Q: The target is a serine/threonine protein kinase from Myxococcia, possibly just one domain: MKKITATALALAALAIGCGPNFEMMPQPGFVEIEQEWDHYDYRAATPDGLVIAAREIEHDPKADASVWLKAIEGRLREGKGYALLERVEVKSADGVSGTQLRFGHDDDTTPFLYYLTVFVTDDYIVLVEAGGEKELMTKSAATVASAVSTFRVN

The starting design is a 68-residue minibinder: MEFNESLFDESADGLSIEEKKKILKIVDEIIDMAGYVLPRRKKFGDDYYLIFKIEEDGKEKFEIVKVA

Computed backbone of the complex, before any changes:
Amino acid sequence: MKKITATALALAALAIGCGPNFEMMPQPGFVEIEQEWDHYDYRAATPDGLVIAAREIEHDPKADASVWLKAIEGRLREGKGYALLERVEVKSADGVSGTQLRFGHDDDTTPFLYYLTVFVTDDYIVLVEAGGEKELMTKSAATVASAVSTFRVN
Amino acid sequence: MEFNESLFDESADGLSIEEKKKILKIVDEIIDMAGYVLPRRKKFGDDYYLIFKIEEDGKEKFEIVKVA
């Protein structure tokens, strides 16, 4: 009876597909964006236009984090015209080491910053993205740092 | 985008050409979203924002986002 109920609960948990393994801590002032885009597991924005997003993808083929980072940097630089401003080593709240790639991009009207934080684990590649107009990103540096430092890769 | 082997150095020597192509395809999917995730926003009433972004086909799309 109670043991059978526990089995039913375990089946519910096992049948989950409840989304990604990571945990994004909500940041003050953010409104979670409704999913019309299948590529993000979490996306939220402030009224001022600061965006934080996260997604998890399969780590397949297996490769060193440096291989993934070099390909990402190269494609963003060569394919999209982003300028790499800085590489910063970071740690998640659960102690996973990652690399934050900080990019700048000027369009005809407004410069913006785009930070891509990459955690490469054995099974997953986890991406935490933050972006917005340059002045907003600069003023929001503490919030962007908090989003990363409170993030759990799991 | 085209395959570009110069994006790989000695750290990738254990990967086949097929694996490198798969990595670049995945990277291309990652960065395509990067160009479209920075919405322009406009306040829409007290409880909502109108967020604009550029879709893959180059068209602008907007979403109405409820303030939490």
């Amino acid at each position: 009876m109670k043991k059978i109920t526990a089995t039913a609960l375990a089946l519910a948990a096992l049948a989950i597909g409840c989304g990604p393994n990571f945990e994004m801590m909500p940041q003050p002032g953010f409104v979670e964006i409704e999913q019309e885009w299948d590529h993000y597991d979490y996306r939220a924005a402030t009224p001022d236009g600061l965006v934080i997003a996260a997604r998890e993808i399969e780590h397949d083929p297996k490769a060193d984090a440096s291989v993934w980072l070099k390909a990402i940097e190269g494609r963003l630089r060569e394919g999209k015209g982003y300028a790499l401003l800085e590489r910063v080593e970071v740690k998640s709240a659960d102690g996973v080491s990652g690399t934050q790639l900080r990019f700048g991009h000027d369009d005809d009207t407004t410069p913006f910053l785009y930070y891509l934080t990459v955690f490469v684990t054995d099974d997953y590649i986890v991406l935490v993205e933050a972006g917005g107009e340059k002045e907003l990103m600069t003023k929001s540096a503490a919030t962007v740092a908090s989003a990363v430092s409170t993030f759990r890769v799991n | 985008m085209e395959f570009n082997e110069s994006l790989f150095d000695e750290s990738a020597d254990g990967l086949s050409i097929e694996e490198k192509k798969k990595i670049l395809k995945i990277v291309d999917e990652i960065i395509d979203m990067a160009g479209y995730v920075l919405p322009r926003r406009k306040k829409f009433g007290d409880d909502y924002y109108l967020i604009f972004k550029i879709e893959e086909d180059g068209k602008e799309k907007f979403e109405i986002v409820k303030v939490a």

Where do they meet?

A: The binder's first helix lies across target Trp68, Ala71, Ile72 and Leu76, with salt bridges to Asp60, Arg75 and Lys80. Its opening loop follows the target helix from Val67 to Glu78. All structures and effects here are predicted, not measured, and real binding may differ.

Q: Is binding lower or higher after binder mutations Asp9Thr and Val37Ile?

A: Lower, by prediction. Ile37 trades target Tyr40 for a patch including Val51 and Tyr114, while binder positions 9 and 32 lose their salt bridges to target Lys70 and Lys80. Those losses may outweigh the new packing.

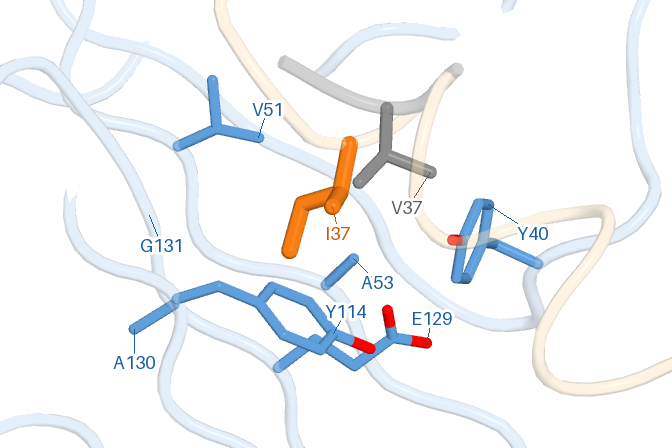
Val37Ile near target Tyr40, Val51 and Tyr114, with the old side chain gray, the new orange and target residues blue. Here and below, any dashes link polar atoms that lie close in one sampled model; the text counts only contacts that most of the models share.

Q: Before I order Asp9Ala with Ile26Phe, do they hurt binding?

A: Yes, predicted binding suffers badly. They remove the charge paired with target Lys70 and enlarge a side chain resting on target Trp68. The binder cannot be placed reliably, and neither mutation can be singled out.

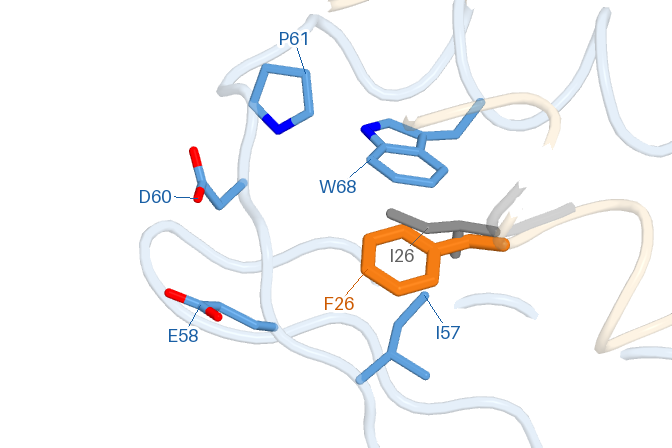
Ile26Phe near target Ile57, Pro61 and Trp68.

Q: Does Leu7Trp retain, exceed or fall short of the baseline's binding?

A: It is expected to fall short. Leu7 lies against target Gly74 and Arg75, whereas tryptophan meets Lys70, Ala71 and Gly74. The binder shifts and its Asp9 stops packing against Lys70, suggesting that the large ring displaces the loop.

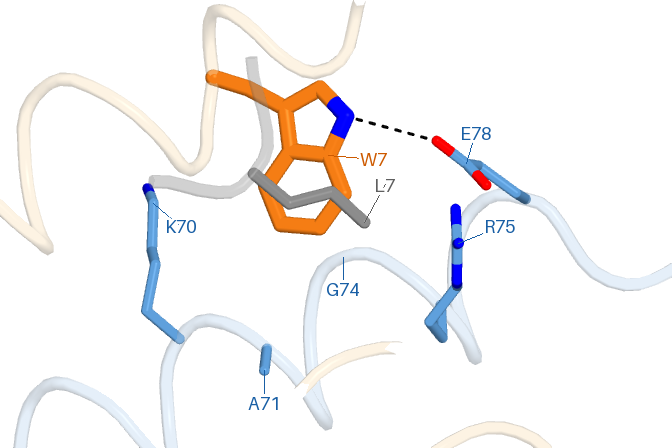
Leu7Trp beside target Lys70, Ala71, Gly74 and Arg75.

Q: Is binding lower or higher after Glu19Phe?

A: Much lower, as modelled. Glu19 rests against target Pro61, and with phenylalanine no dependable arrangement emerges. This spot may prefer a polar residue, but that contact hardly explains so large an effect.

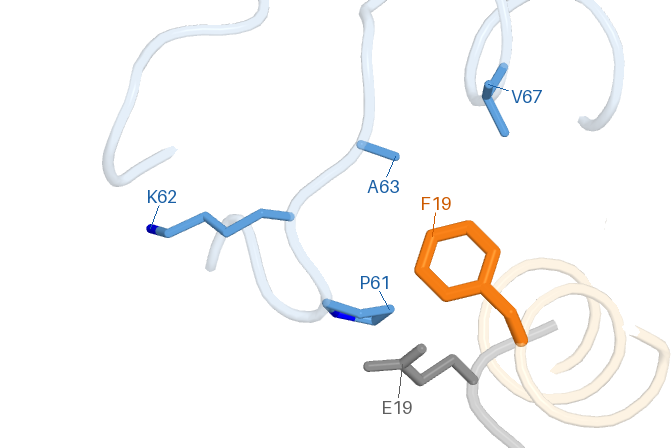
Glu19Phe near target Pro61, Lys62 and Ala63.

Q: Would Lys22Asn, Ile23Trp and Asp28Tyr have to wait while I ask about another candidate: do Glu2Asp, Asp32Glu and Glu63Gly hurt binding?

A: That second set actually helps predicted binding and becomes the baseline. Asp2 keeps the backbone hydrogen bond to target Arg75, and Glu32 the bridge to Lys80. Gly63 removes a negative charge near target Glu36, plausibly easing repulsion. The binder shifts, bringing its Phe52 onto target Ile33 and Arg43.

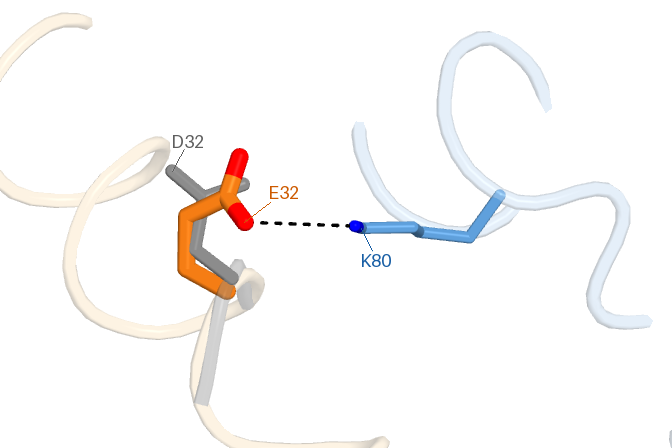
Asp32Glu beside target Lys80.

Q: Now, does the Lys22Asn, Ile23Trp, Asp28Tyr candidate match, exceed or fall short of this baseline?

A: Its predicted binding falls far short. It gives up the charges paired with target Asp60 and Arg75, and adds bulk where Ile23 meets target Pro61 and Trp68. Any of these could matter, since the new placement is uncertain.

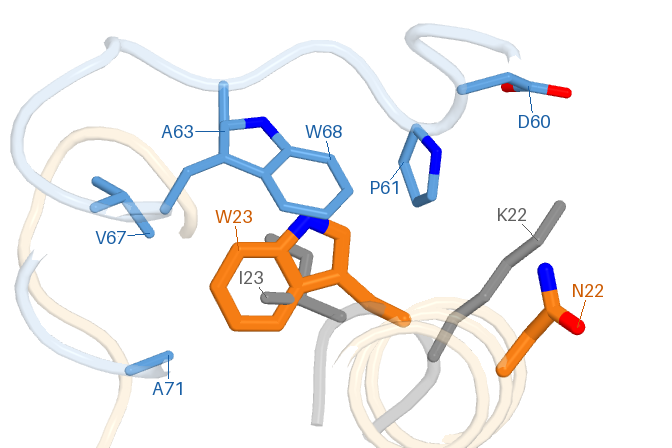
Ile23Trp and Lys22Asn near target Asp60, Pro61 and Trp68.

Q: Is binding lower or higher with Ala12Pro and Arg41Lys?

A: Predicted binding is lower. Pro12 loses alanine's contact with target Val67. Lys41 keeps the charge but loses arginine's packing on target Pro47 and Asp48, and its hydrogen bond to Pro47's backbone. The opening loop also loosens from target Arg75.

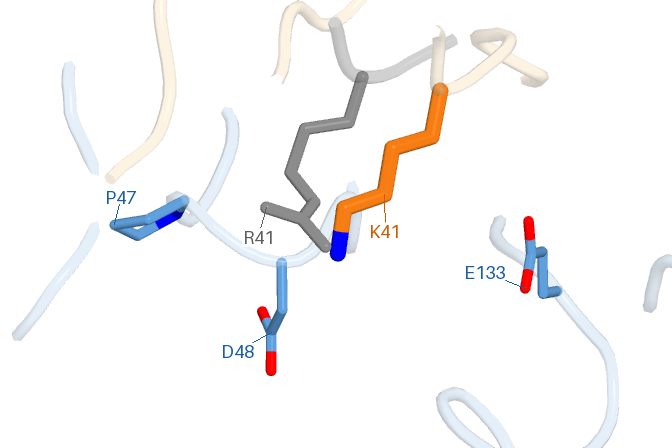
Arg41Lys near target Pro47, Asp48 and Glu133.

Q: Before Ala34Glu, Tyr36Glu and Phe52Lys go on the order sheet, do they hurt?

A: Yes, modelled binding suffers. Ala34's packing on target Tyr82 and Tyr114 fades, Tyr36's backbone hydrogen bond to target Arg43 goes, and position 52 leaves target Ile33 and Arg43 as the binder shifts. Charges probably suit these largely nonpolar contacts poorly.

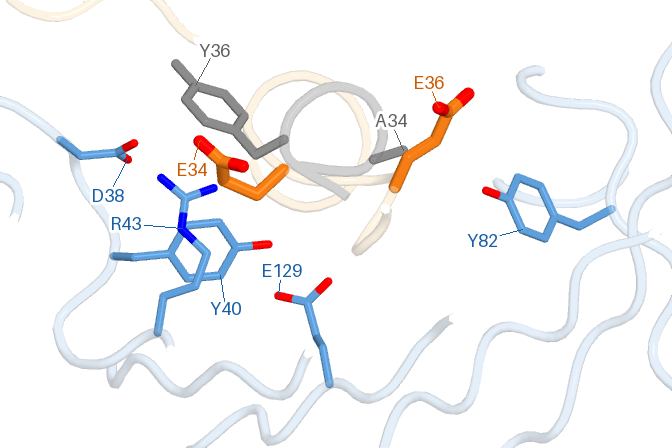
Ala34Glu and Tyr36Glu near target Tyr40, Arg43 and Tyr82, with the old binder overlaid on the new pose.

Q: Does Glu32Pro with Ala34Leu retain, exceed or fall short of baseline binding?

A: It roughly retains it in the prediction, so the baseline stays. Pro32 forfeits the bridge to target Lys80, while Leu34 still meets target Tyr82 and Tyr114. New hydrogen bonds from binder Arg40 to target Asp107 and Thr110 may compensate.

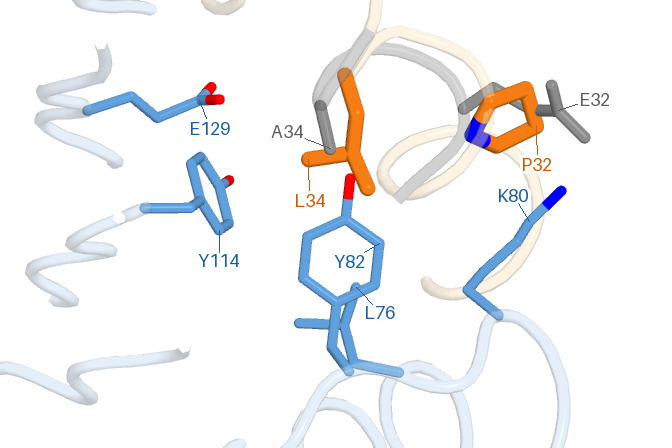
Ala34Leu and Glu32Pro near target Lys80, Tyr82 and Tyr114.

Q: Is binding lower or higher after Leu7Gln, Leu15Ala and Val65Leu?

A: Lower, as computed. Gln7 swaps packing on target Gly74 and Arg75 for a hydrogen bond to Glu78, perhaps a poor trade. Ala15 loses a light touch around target Val67, and position 65 has no stable contact either way.

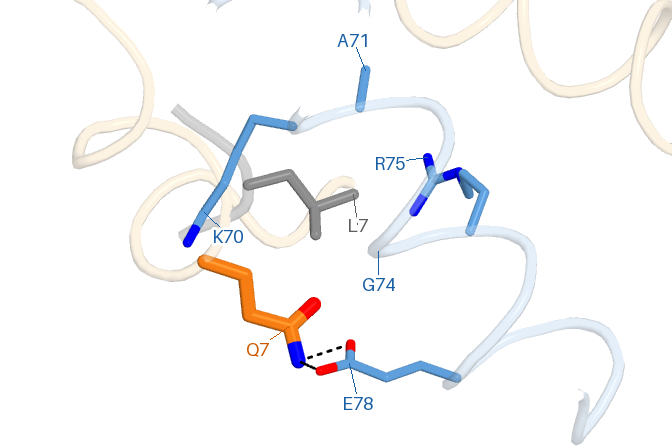
Leu7Gln beside target Gly74, Arg75 and Glu78.

Q: If I order Asp2Glu with Glu32Asp, does binding suffer?

A: No, predicted binding improves greatly, making this the baseline. Both positions keep their bonds to target Arg75 and Lys80, while binder Leu38, Arg40 and Leu50 gain contacts with target Tyr114, Asp107 and Gly49. Both mutations restore starting residues, so Glu63Gly alone accounts for the gain over the start.

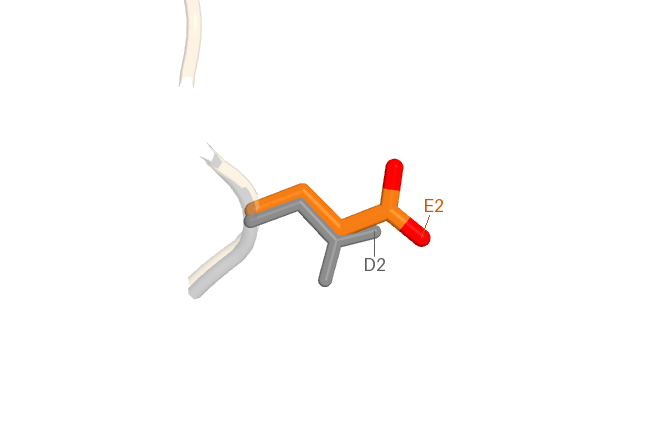
Asp2Glu, with no target residue close enough to draw.

Q: Does Ser11Met retain, exceed or fall short of that binding?

A: It is predicted to fall far short. Serine only grazes the target, while methionine presses on target Ser66 and Lys70. Binder Met1 and Glu2 lose their hold on target Arg75, so the added bulk may pull the loop out of position.

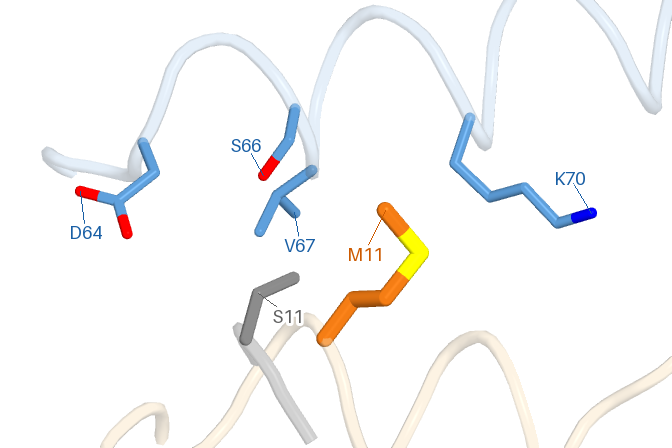
Ser11Met near target Ser66, Val67 and Lys70.

Q: Is binding lower or higher with Glu19Ala and Ala34Gly?

A: Far lower in the prediction, with no trustworthy placement. Both trim side chains that touch the target, at Pro61 and at Tyr82 and Tyr114 respectively. Glycine may also destabilize the helix, but the effects cannot be separated.

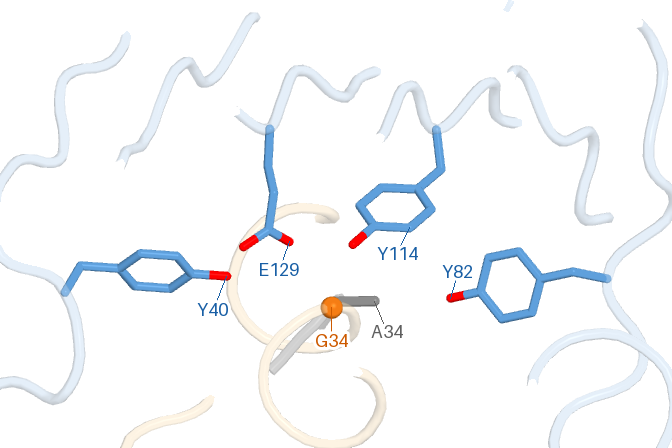
Ala34Gly near target Tyr40, Tyr82 and Tyr114.

Q: Before I order Phe3Leu, does it hurt binding?

A: No, it is predicted to be essentially neutral, and is not carried forward. Phe3 only brushes target Arg75, and leucine makes no lasting contact. Binder Met1 and Glu2 release Arg75 here too, so that loss alone is unlikely to explain Ser11Met.

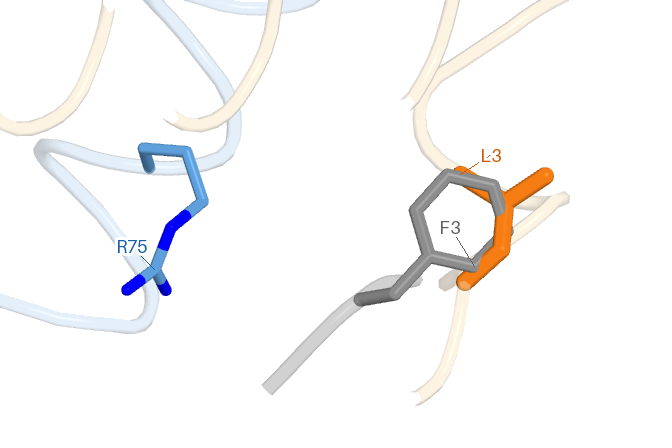
Phe3Leu near target Arg75.

Q: Do Ala12Ile, Ile26Tyr and Ile54Gln together match, exceed or fall short of the baseline?

A: Their computed binding falls short. Ile12 leaves target Val67 and Gln54 leaves target Trp37. Tyr26 keeps target Trp68 and adds Ile57, but binder Val27 and Ile30 lose those respective partners, which suggests crowding.

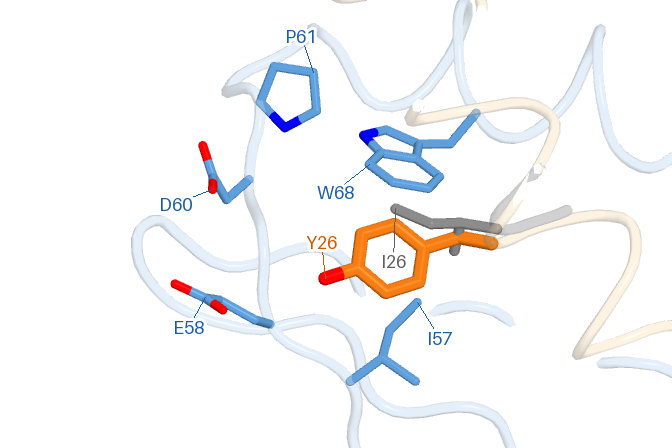
Ile26Tyr near target Ile57, Pro61 and Trp68.

Q: Is binding lower or higher after Ile30Arg?

A: Much lower, by prediction. Arginine keeps the backbone hydrogen bond to target Arg55 and contact with Ile57, but loses Leu127. Binder Ile31 also moves off target Arg75 and Leu76. A long, positive side chain probably fits poorly in this hydrophobic spot beside Arg55.

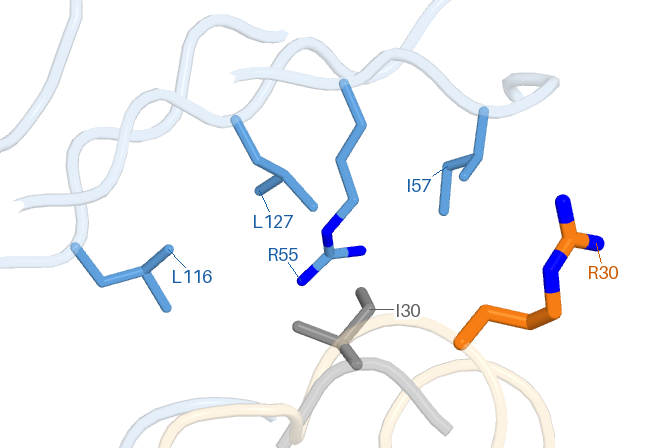
Ile30Arg among target Arg55, Ile57, Leu116 and Leu127.

Q: Would putting Tyr36Phe on the order sheet cost binding?

A: No, it is expected to help, and it is kept. Phenylalanine preserves packing on target Trp37 and Tyr40 and the backbone hydrogen bond to Arg43, and adds packing on Asp38 and Arg43. Losing the hydroxyl may let the ring settle closer.

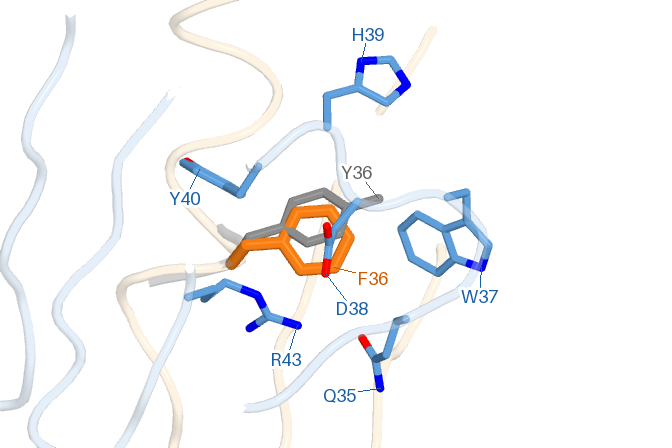
Tyr36Phe among target Trp37, Asp38, Tyr40 and Arg43.

Q: Which design is best overall?

A: The one carrying Tyr36Phe and Glu63Gly, with a confidently modelled interface and far better predicted binding than the start: MEFNESLFDESADGLSIEEKKKILKIVDEIIDMAGFVLPRRKKFGDDYYLIFKIEEDGKEKFGIVKVA

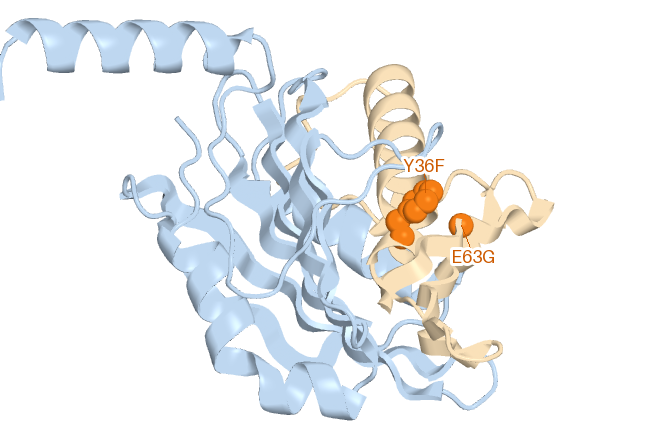
The final complex, with the target pale blue, the binder pale orange and the changes at positions 36 and 63 as orange spheres.

Q: What does this target want from a binder?

A: The predictions favor a hydrophobic helix face: binder Ile23, Ile26 and Val27 on target Trp68, Ile30 on target Ile57 and Leu127, and Ile31 on target Leu76. Binder Phe36 supplies an aromatic ring against target Trp37 and Tyr40, while binder Ala34, Val37 and Leu38 cover target Tyr114.

Around that core they favor complementary charges, with binder Asp9, Lys22, Asp28, Asp32 and Arg40 facing target Lys70, Asp60, Arg75, Lys80 and Asp107, respectively. They also favor keeping binder Leu7 and Glu19, and probably Arg41. They argue against an acid at binder position 63, arginine at 30, and extra bulk at 7 or 11, even when it adds contacts.